# Fitting a helix to an oily patch with a charged rim

How does a small protein cover a patch of leucine, valine and phenylalanine that is bordered by charged side chains? It has to bury nonpolar surface while leaving polar groups with either water or a partner. That is the problem posed by this site on a prolyl 4-hydroxylase alpha subunit domain-containing protein from Bdellovibrio. Every structure and binding effect described here is computed, not measured.

The target sequence: MNSSFLQNTSVNQFQIPWNHFVIDNFLPQKQFKKIQKQLCSIVGGYQKRENDLFDLNFMFVPDLNLAKFFLSDDFKSFLEETVQEKLELYEEGLVQLRLMTPASPAMPPHIDDQEDGRSLVCIYYLSSDWHSDKGGELWLHENNVKTKREESKVIQPLENRMVLFFADDTNWHSVTKVKNWNRYSIISEWIVQEAQ

The starting design, a 90-residue minibinder: SDKEILILYLYEFIVLLQNGDFSSEALKEIFKEMDEDFKLSDDDQELFEEVLEIAEELKENGIPDSNNERADKIQSYFKKVLKKILKRLK

Co-folded model of the target and the binder:
């Protein structure tokens, strides 16, 4: 998979409610439609992982060429330049395809676990035909108290959109219930390295 | 980088396990290719045997009613293999 498009990628950075990045139309359209058709057809073979907060349906991305891109030094360098931190891939998570269906519970307001250090979360949305009645939105909350819709920033799970944010203990977020739609995303985590 | 190449071999291996497409021959072929790229040691044969044992356990136990057991075994496999190989590359 060619990485030359990364040189022309436009990144939108936001500070409210906390630091995050949104990249629309991340992959060139022809490449994106190919991977969307391949990955969004996978309805079985997911691992289900329950924890205290929510259920997780995932598999490791089965397309090795696509996984190779997200595991590459070129993609890592793109992330490092974007967020201005040195990064190493979280090797236990690698690159995951995650699925939320109408049978999946919403993800309630939470912060991510930082046991293995401060991490950058990379979410890449795949599913087509999102409308507001589909749900599955990412809500960013200022804190664990102000979690109503009118108090939150809403990020729609639009196809070919990448979202980046650090798993800081102030970075409260949730995912709304998915309705009549399958929400596919590619997830990776990158551990922040201290300067040497 | 050598680390990128190694991670790609481990990732390919894990996708084989995930899909249930693995066999002793397929797994041994991945190890052979890694040896050609990295000139792996006799200690790396021990690592490979651990990988084979984990793969055989997953195959014998089948897919449990809960996906949590499969996810935990695959993740444990990742951790063990990756840590051992990364230590050797330092």
């Amino acid at each position: 998979m060619n990485s030359s498009f990364l040189q022309n990628t436009s990144v939108n950075q936001f500070q409210i409610p906390w630091n995050h990045f949104v990249i629309d139309n991340f992959l060139p359209q022809k490449q994106f439609k190919k991977i969307q058709k391949q990955l969004c057809s996978i309805v079985g073979g997911y691992q289900k992982r329950e924890n205290d907060l929510f259920d997780l349906n995932f598999m490791f991305v089965p397309d090795l060429n696509l996984a190779k891109f997200f595991l590459s030094d070129d993609f890592k360098s793109f992330l490092e330049e974007t967020v201005q931190e040195k990064l190493e891939l979280y090797e236990e998570g690698l690159v995951q395809l995650r699925l939320m269906t109408p049978a999946s519970p919403a993800m309630p307001p939470h912060i991510d676990d930082q046991e293995d250090g401060r991490s950058l979360v990379c979410i890449y949305y795949l599913s087509s035909d999102w409308h507001s009645d589909k749900g599955g939105e990412l809500w960013l909350h200022e804190n664990n108290v102000k979690t109503k819709r009118e108090e939150s920033k809403v990020i729609q799970p639009l196809e070919n959109r990448m979202v980046l944010f650090f798993a800081d203990d102030t970075n409260w977020h949730s995912v709304t219930k998915v309705k009549n739609w399958n929400r596919y995303s590619i997830i990776s985590e990158w551990i922040v390295q201290e300067a040497q | 980088s050598d680390k990128e190449i190694l991670i790609l071999y481990l990732y390919e291996f894990i996708v084989l396990l995930q899909n249930g497409d693995f066999s002793s021959e397929a797994l041994k072929e991945i190890f052979k290719e890694m040896d050609e790229d990295f000139k792996l040691s006799d200690d790396d044969q021990e690592l490979f045997e651990e990988v084979l044992e984990i793969a055989e356990e997953l195959k014998e136990n089948g897919i449990p009613d809960s996906n949590n057991e499969r996810a935990d075994k695959i993740q444990s496999y990742f951790k063990k293999v990756l840590k051992k190989i990364l230590k050797r590359l330092k």

The binder lays its first helix across the site, with some support from its fourth. Each step makes one or more replacements in the working design, meaning the best so far, and is compared with it. Target residues are identified as such, and all others belong to the binder.

## The middle of the first helix

A variant with Leu8Ala, Tyr11Glu and Leu82Ala binds about as well as the starting design: true or false? False; it is predicted to bind far worse, with no reliable placement on the target. Tyr11 ordinarily lies among target Phe60, Val61, Leu64, Ala67, Leu71 and Leu94, hydrogen bonding to the backbone of target Val61 and Val95. Glutamate would bring a charge into this oily pocket. The alanines also shorten side chains that meet target Lys68 and Leu71 (position 8) and Glu91 (position 82), so the blame cannot be divided.

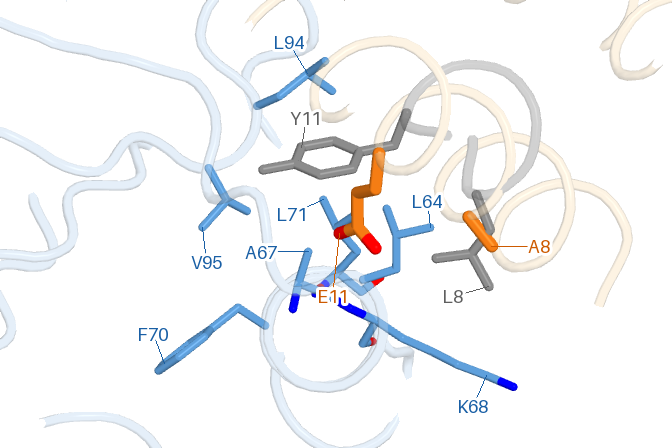
Tyr11Glu and Leu8Ala, laid onto the earlier pose near target Leu64, Lys68, Leu71 and Leu94, with old side chains gray, new ones orange and target residues blue. Throughout, dashed lines are the polar contacts of just the one model drawn; the text follows the consensus of the predictions, so the two can differ.

Are Glu12Met, Asn67Glu and Asp72Trp together beneficial, detrimental or neutral? Neutral, by prediction, so they are set aside. Methionine rests on target Leu64 just as glutamate does, and positions 67 and 72 have no lasting contact with the target before or after. Leu8 loses touch with target Leu71, at no evident net cost.

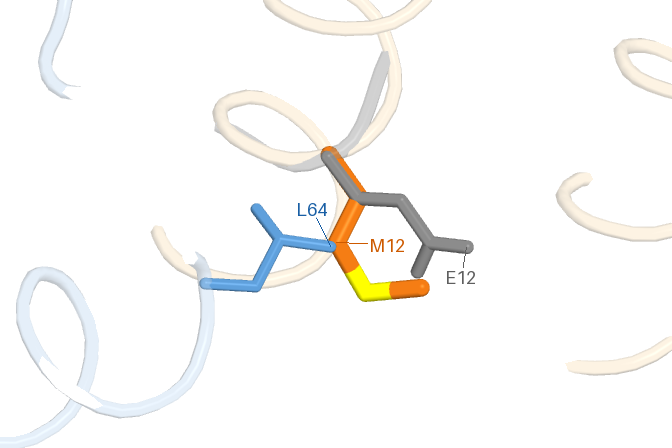
Glu12Met beside target Leu64.

Where does a variant with Tyr11His, Asn67Leu and Asn68Lys land relative to the working design? On par in predicted binding, and it is not kept. Histidine fills much of the same pocket and retains the hydrogen bond to target Val61, though it loses the one to target Val95 and the contact with target Leu64. In the loop, Leu67 reaches target Gln47, while position 68 only grazes the target either way.

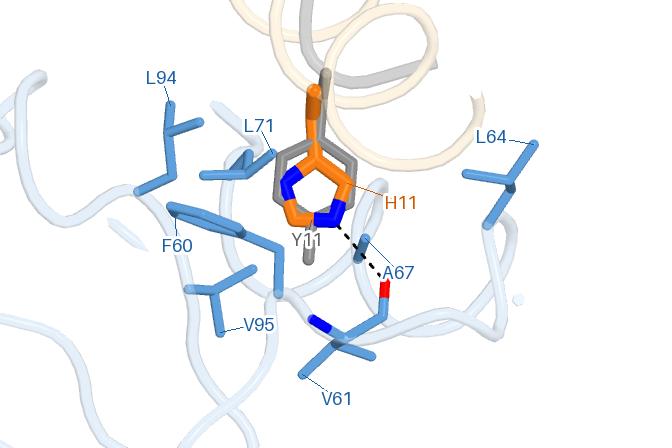
Tyr11His among target Phe60, Val61, Ala67, Leu71, Leu94 and Val95.

Is there any binding benefit from Leu8Phe? Yes, a predicted benefit, and this variant becomes the working design. Phenylalanine keeps leucine's contacts with target Lys68 and Leu71 and extends to target Ser72. Its broad ring probably covers the leucine and the lysine's hydrocarbon stem more fully. Nearby, Glu12 gains a salt bridge to target Lys68, and Ser1 and Glu4 gain hydrogen bonds involving backbone atoms with target Asp73.

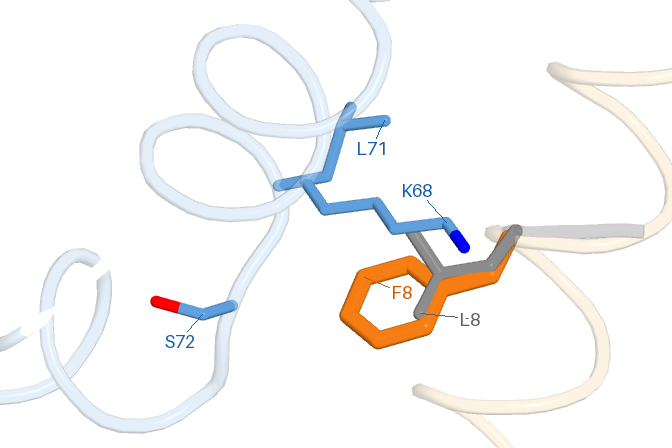
Leu8Phe beside target Lys68, Leu71 and Ser72.

## The stretch facing target Phe60 and Leu64

Do Phe8Tyr, Val15Phe and Gln18Glu make the binder hold more tightly or more loosely? Much more loosely, the prediction says, and no convincing complex emerges. Tyrosine adds a hydroxyl to the ring by target Leu71, and phenylalanine adds bulk where Val15 meets target Leu64. Glutamate lacks the amide hydrogens that Gln18 can offer the backbone of target Phe60. Any of these could be responsible.

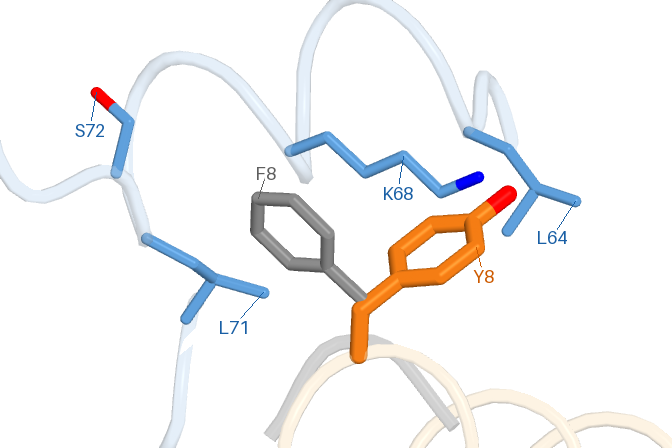
Phe8Tyr, laid onto the earlier pose beside target Leu64, Lys68, Leu71 and Ser72.

How does binding shift, if at all, with Lys3Met, Tyr11Ala and Val15Ile? Predicted binding shifts sharply downward, leaving no dependable pose. Methionine cannot form the salt bridges that Lys3 makes with target Glu88 and Glu91, and alanine would leave the pocket around position 11 largely empty. Isoleucine beside target Leu64 looks the mildest change, but its effect is not separated here.

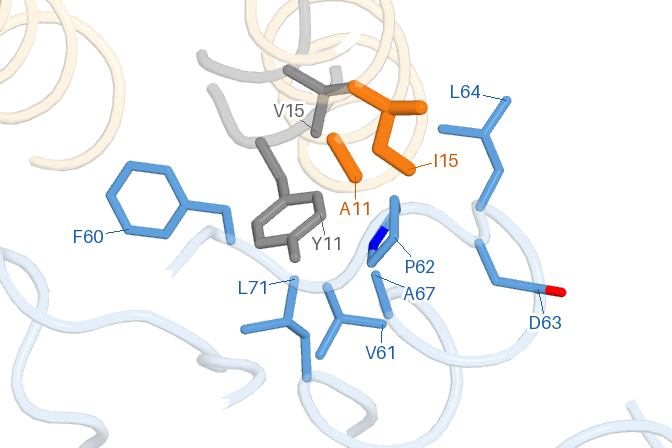
Tyr11Ala and Val15Ile near target Phe60, Val61, Pro62, Leu64 and Leu71.

Is it true that Gln18Thr leaves binding about the same? No; the variant is predicted to bind worse. Gln18 lies against target Met59 and Phe60 and hydrogen bonds to the latter's backbone, whereas threonine only brushes target Gln47 and Phe60. Being polar is evidently not enough, and the position seems to need glutamine's reach as well as its amide.

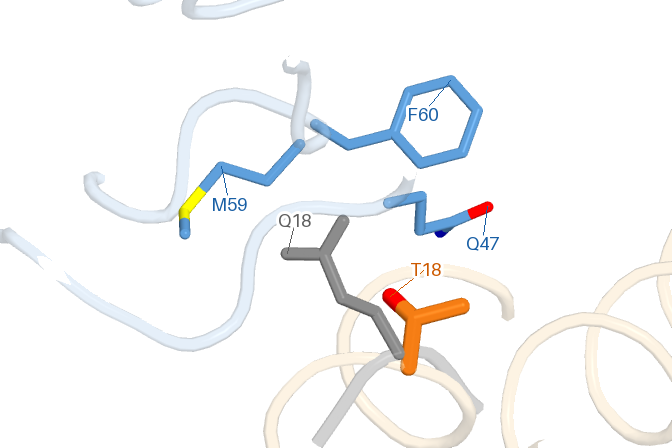
Gln18Thr near target Gln47, Met59 and Phe60.

Which label suits Tyr11His alone: beneficial, detrimental or neutral? Neutral in the computed comparison, so tyrosine stays. The smaller ring again keeps the hydrogen bond to target Val61 while giving up target Leu64 and the bond to target Val95. Its neighbors adjust: Phe8 moves from target Leu71 and Ser72 to Leu64, Val15 gains target Pro62, and Glu12 loses its salt bridge. These gains and losses may roughly cancel.

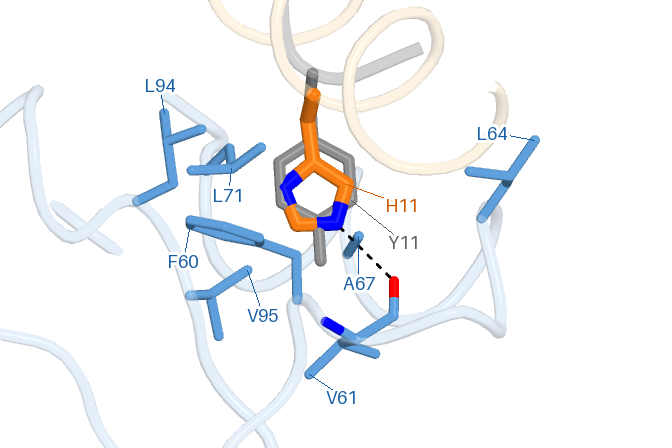
Tyr11His with target Phe60, Val61, Leu64, Ala67 and Val95.

## The N-terminal end and its neighbors

Where do Glu4Lys, Glu12Met and Asn68His place the variant? Far below the working design in predicted binding, without a trustworthy pose. Glu4 sits near the like charge of target Asp73, so lysine might seem a natural partner. However, Glu4 also hydrogen bonds to that residue's backbone, and lysine could be repelled by target Lys76. Methionine at 12 forfeits the salt bridge to target Lys68, while Asn68 has no regular contact to lose. The cause remains unresolved.

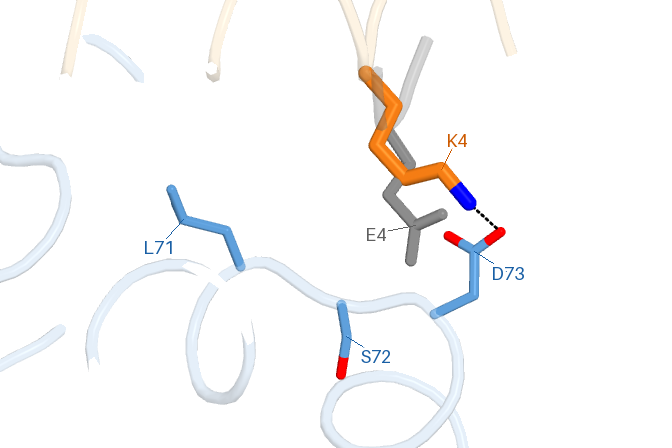
Glu4Lys beside target Leu71, Ser72 and Asp73.

Does Glu4Met bring any benefit? No predicted benefit and no harm, and it is not adopted at this step. Methionine removes the like-charge pairing with target Asp73 and settles against that residue and target Leu71 and Trp190. Ile7 picks up target Glu91. Perhaps offsetting this, the backbone hydrogen bond goes, Ile7 and Phe8 both lose target Leu71, and Phe8 also leaves target Ser72.

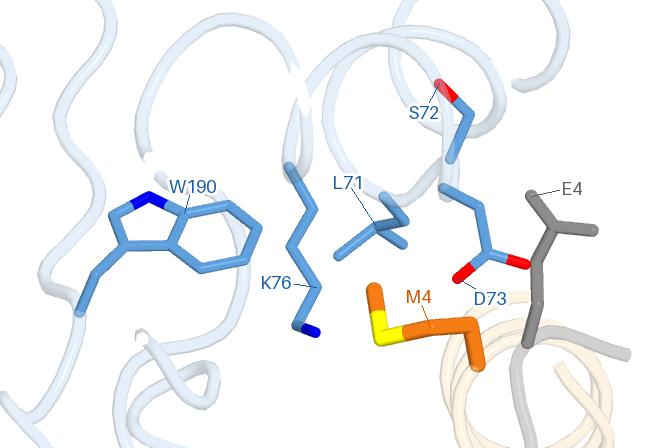
Glu4Met near target Leu71, Asp73, Lys76 and Trp190.

Is binding tighter or looser with Lys3His, Ile7Val and Ile14Met? Looser, according to the model. Histidine, shorter and mostly uncharged, barely reaches target Glu88 and makes neither of lysine's salt bridges. Valine keeps target Leu71 but falls short of target Leu89, while position 14 stays on target Phe60. The losses at 3 and 7 are the likelier causes.

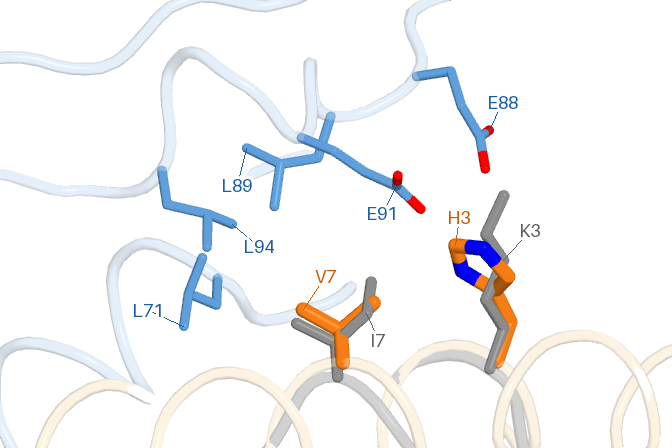
Ile7Val and Lys3His near target Leu71, Glu88, Leu89 and Glu91.

Which way, if any, does binding move with Glu4Met, Tyr11His and Val51Ile? Upward, in the prediction, and all three enter the working design. Met4 lies against target Leu71, Asp73, Lys76 and Trp190, and His11 keeps the hydrogen bond to target Val61. Phe8 trades target Ser72 for Leu64 while holding Leu71, which it loses with either Met4 or His11 alone. Ile7 gains target Glu91 and Val15 gains target Pro62, though Glu12's salt bridge goes.

Since Met4 and His11 are each neutral separately, they may work better as a pair. Ile51, in the third helix, has no steady target contact but could contribute through the binder's own fold.

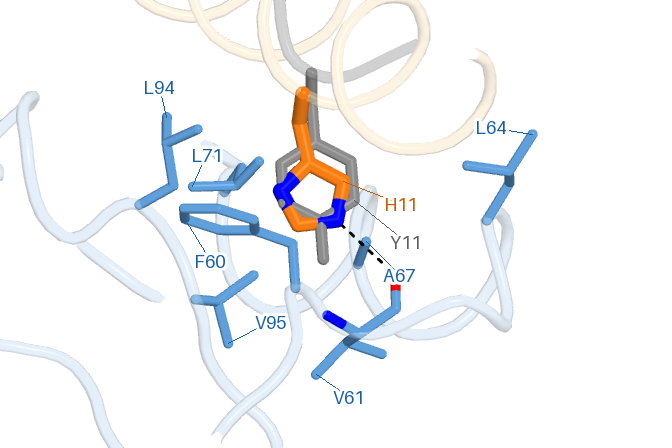
Tyr11His surrounded by target Phe60, Val61, Ala67, Leu71, Leu94 and Val95.

## Along the contact helix

True or false: the Glu12Ala variant and the working design bind about equally? True, as predicted, and glutamate remains. Alanine still touches target Leu64, and the working design has no salt bridge here to lose. This position appears to ask little of its side chain.

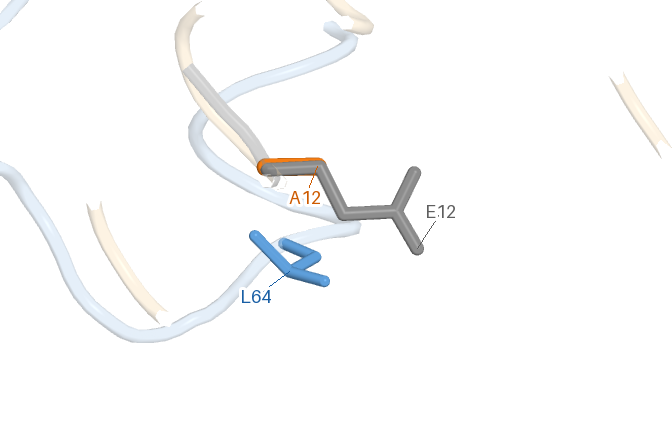
Glu12Ala beside target Leu64.

Do Ile7Val, Ile14Phe and Asp65Lys count as beneficial, detrimental or neutral? Detrimental to predicted binding. Valine retains target Leu71 but loses target Leu89 and Glu91. Phe14 adds target Leu94 to its contact with target Phe60, yet Gln18 slips off target Met59. Position 65 stays clear of the target. Both variants containing Val7 do worse, suggesting that reach matters there, although neither isolates it.

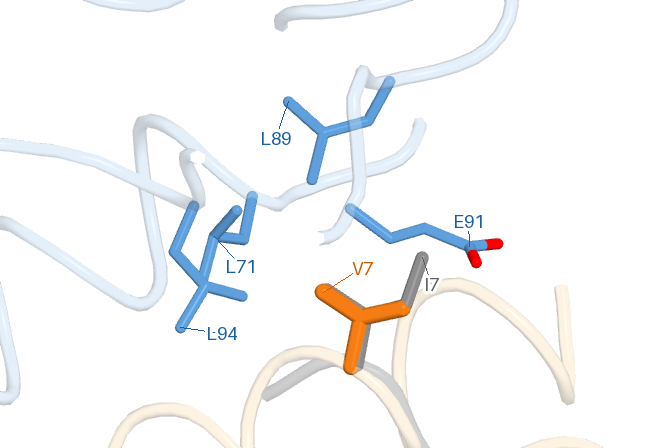
Ile7Val near target Leu71, Leu89, Glu91 and Leu94.

How does a variant with Ser1Arg, Met4Ser and Gln18Leu stand against the working design? Far below it by prediction, with no credible bound arrangement. Arginine displaces a serine that hydrogen bonds to target Asp73, and serine at 4 is too small to span target Leu71, Lys76 and Trp190. Leucine's side chain cannot hydrogen bond to target Phe60. Both ends of the contact stretch are probably weakened at once.

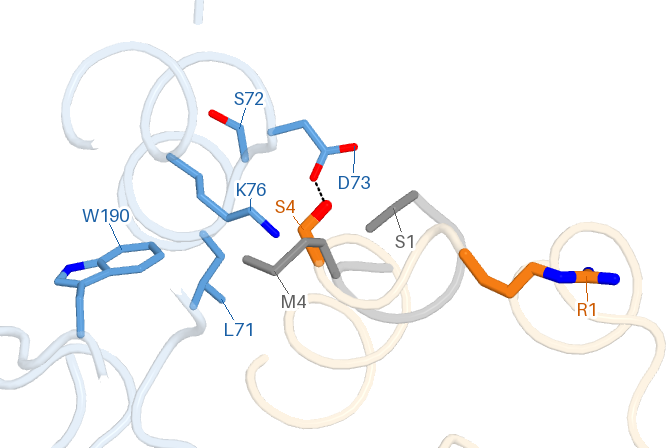
Met4Ser and Ser1Arg near target Leu71, Asp73, Lys76 and Trp190.

Is anything gained from Phe8Tyr, His11Tyr and Gln18Tyr? Nothing; together they are a large predicted liability. Tyr11 recovers its contact with target Leu64 and its hydrogen bond to target Val95. But Tyr8 keeps only target Lys68, losing both target leucines, and Tyr18 touches target Phe60 without the hydrogen bond or the contact with target Met59. Val15 also leaves target Pro62. Because tyrosine serves at 11 in earlier designs, positions 8 and 18 are the stronger suspects.

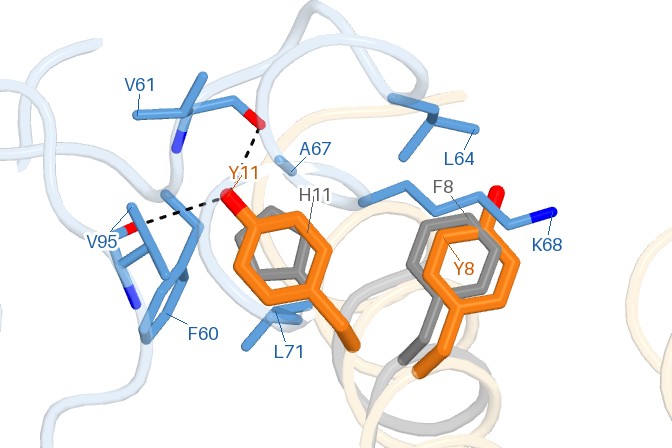
His11Tyr and Phe8Tyr among target Phe60, Val61, Leu64, Lys68, Leu71 and Val95.

Does His11Ser tighten or loosen the hold? It is predicted to loosen it greatly, and the binder finds no reliable pose. Histidine contacts target Phe60, Val61, Ala67, Leu71, Leu94 and Val95. Serine can form hydrogen bonds, but is presumably too short to fill that pocket or reach the backbone of target Val61. This lone replacement supports the idea that the pocket needs a ring's bulk.

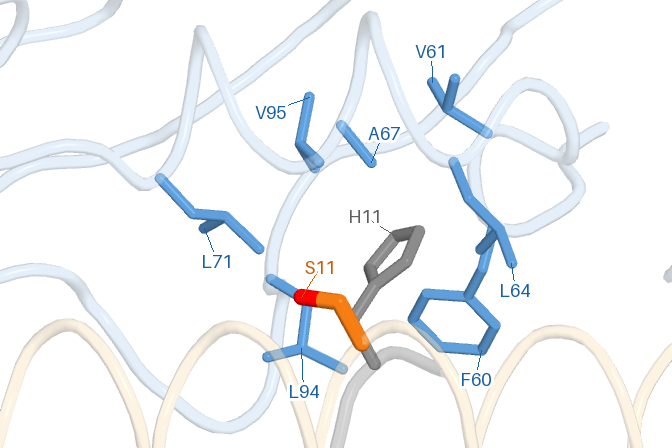
His11Ser, laid onto the earlier pose among target Phe60, Val61, Ala67, Leu71 and Leu94.

What shift, if any, follows Ile7Met, Glu33Gln and Asp42Glu? Computed binding shifts upward, and all three are kept. Methionine contacts target Leu89 and Glu91 and gives up target Leu71, which Met4 and Phe8 still cover. Its flexible, unbranched chain may fit this edge better. Positions 33 and 42 make no lasting target contact, but indirect effects remain possible, and the contacts alone do not explain the gain.

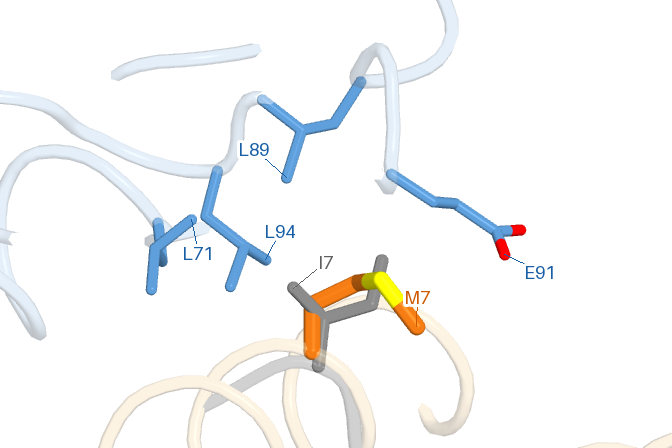
Ile7Met near target Leu71, Leu89, Glu91 and Leu94.

## The whole interface

The best design overall carries Glu4Met, Ile7Met, Leu8Phe, Tyr11His, Glu33Gln, Asp42Glu and Val51Ile. It is predicted to bind far better than the starting design, with a confidently modelled interface.

Its sequence: SDKMILMFYLHEFIVLLQNGDFSSEALKEIFKQMDEDFKLSEDDQELFEEILEIAEELKENGIPDSNNERADKIQSYFKKVLKKILKRLK

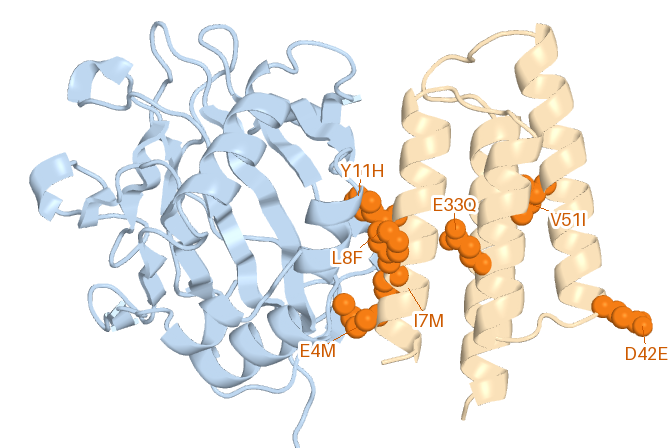
The whole final complex, with the target pale blue, the binder pale orange and side chains that differ from the start as orange spheres.

So what does this target want from a binder? The predictions favor a helix anchored at position 11 by a ring that hydrogen bonds to the backbone of target Val61, either histidine or tyrosine. They favor phenylalanine at 8, over target Leu64, Lys68 and Leu71, and glutamine at 18, reaching the backbone of target Phe60. Methionine suits position 4, by target Trp190, and position 7, by target Leu89, although each improves predicted binding only alongside other replacements.

Nonpolar Leu10, Ile14 and Val15 complete the cover over target Leu94, Phe60, Pro62 and Leu64. At the rim, the favored design pairs Ser1 with target Asp73, Lys3 with target Glu88 and Glu91, and Lys79 with target Glu92. Position 12 is comparatively forgiving.

The clearest things to avoid are serine at 11 and threonine at 18, each predicted to be harmful on its own. On the less direct evidence of combined replacements, the predictions also disfavor alanine or glutamate at 11, alanine or tyrosine at 8, valine at 7, lysine or serine at 4, the other substitutes tried for Gln18, and loss of the positive charge at 3.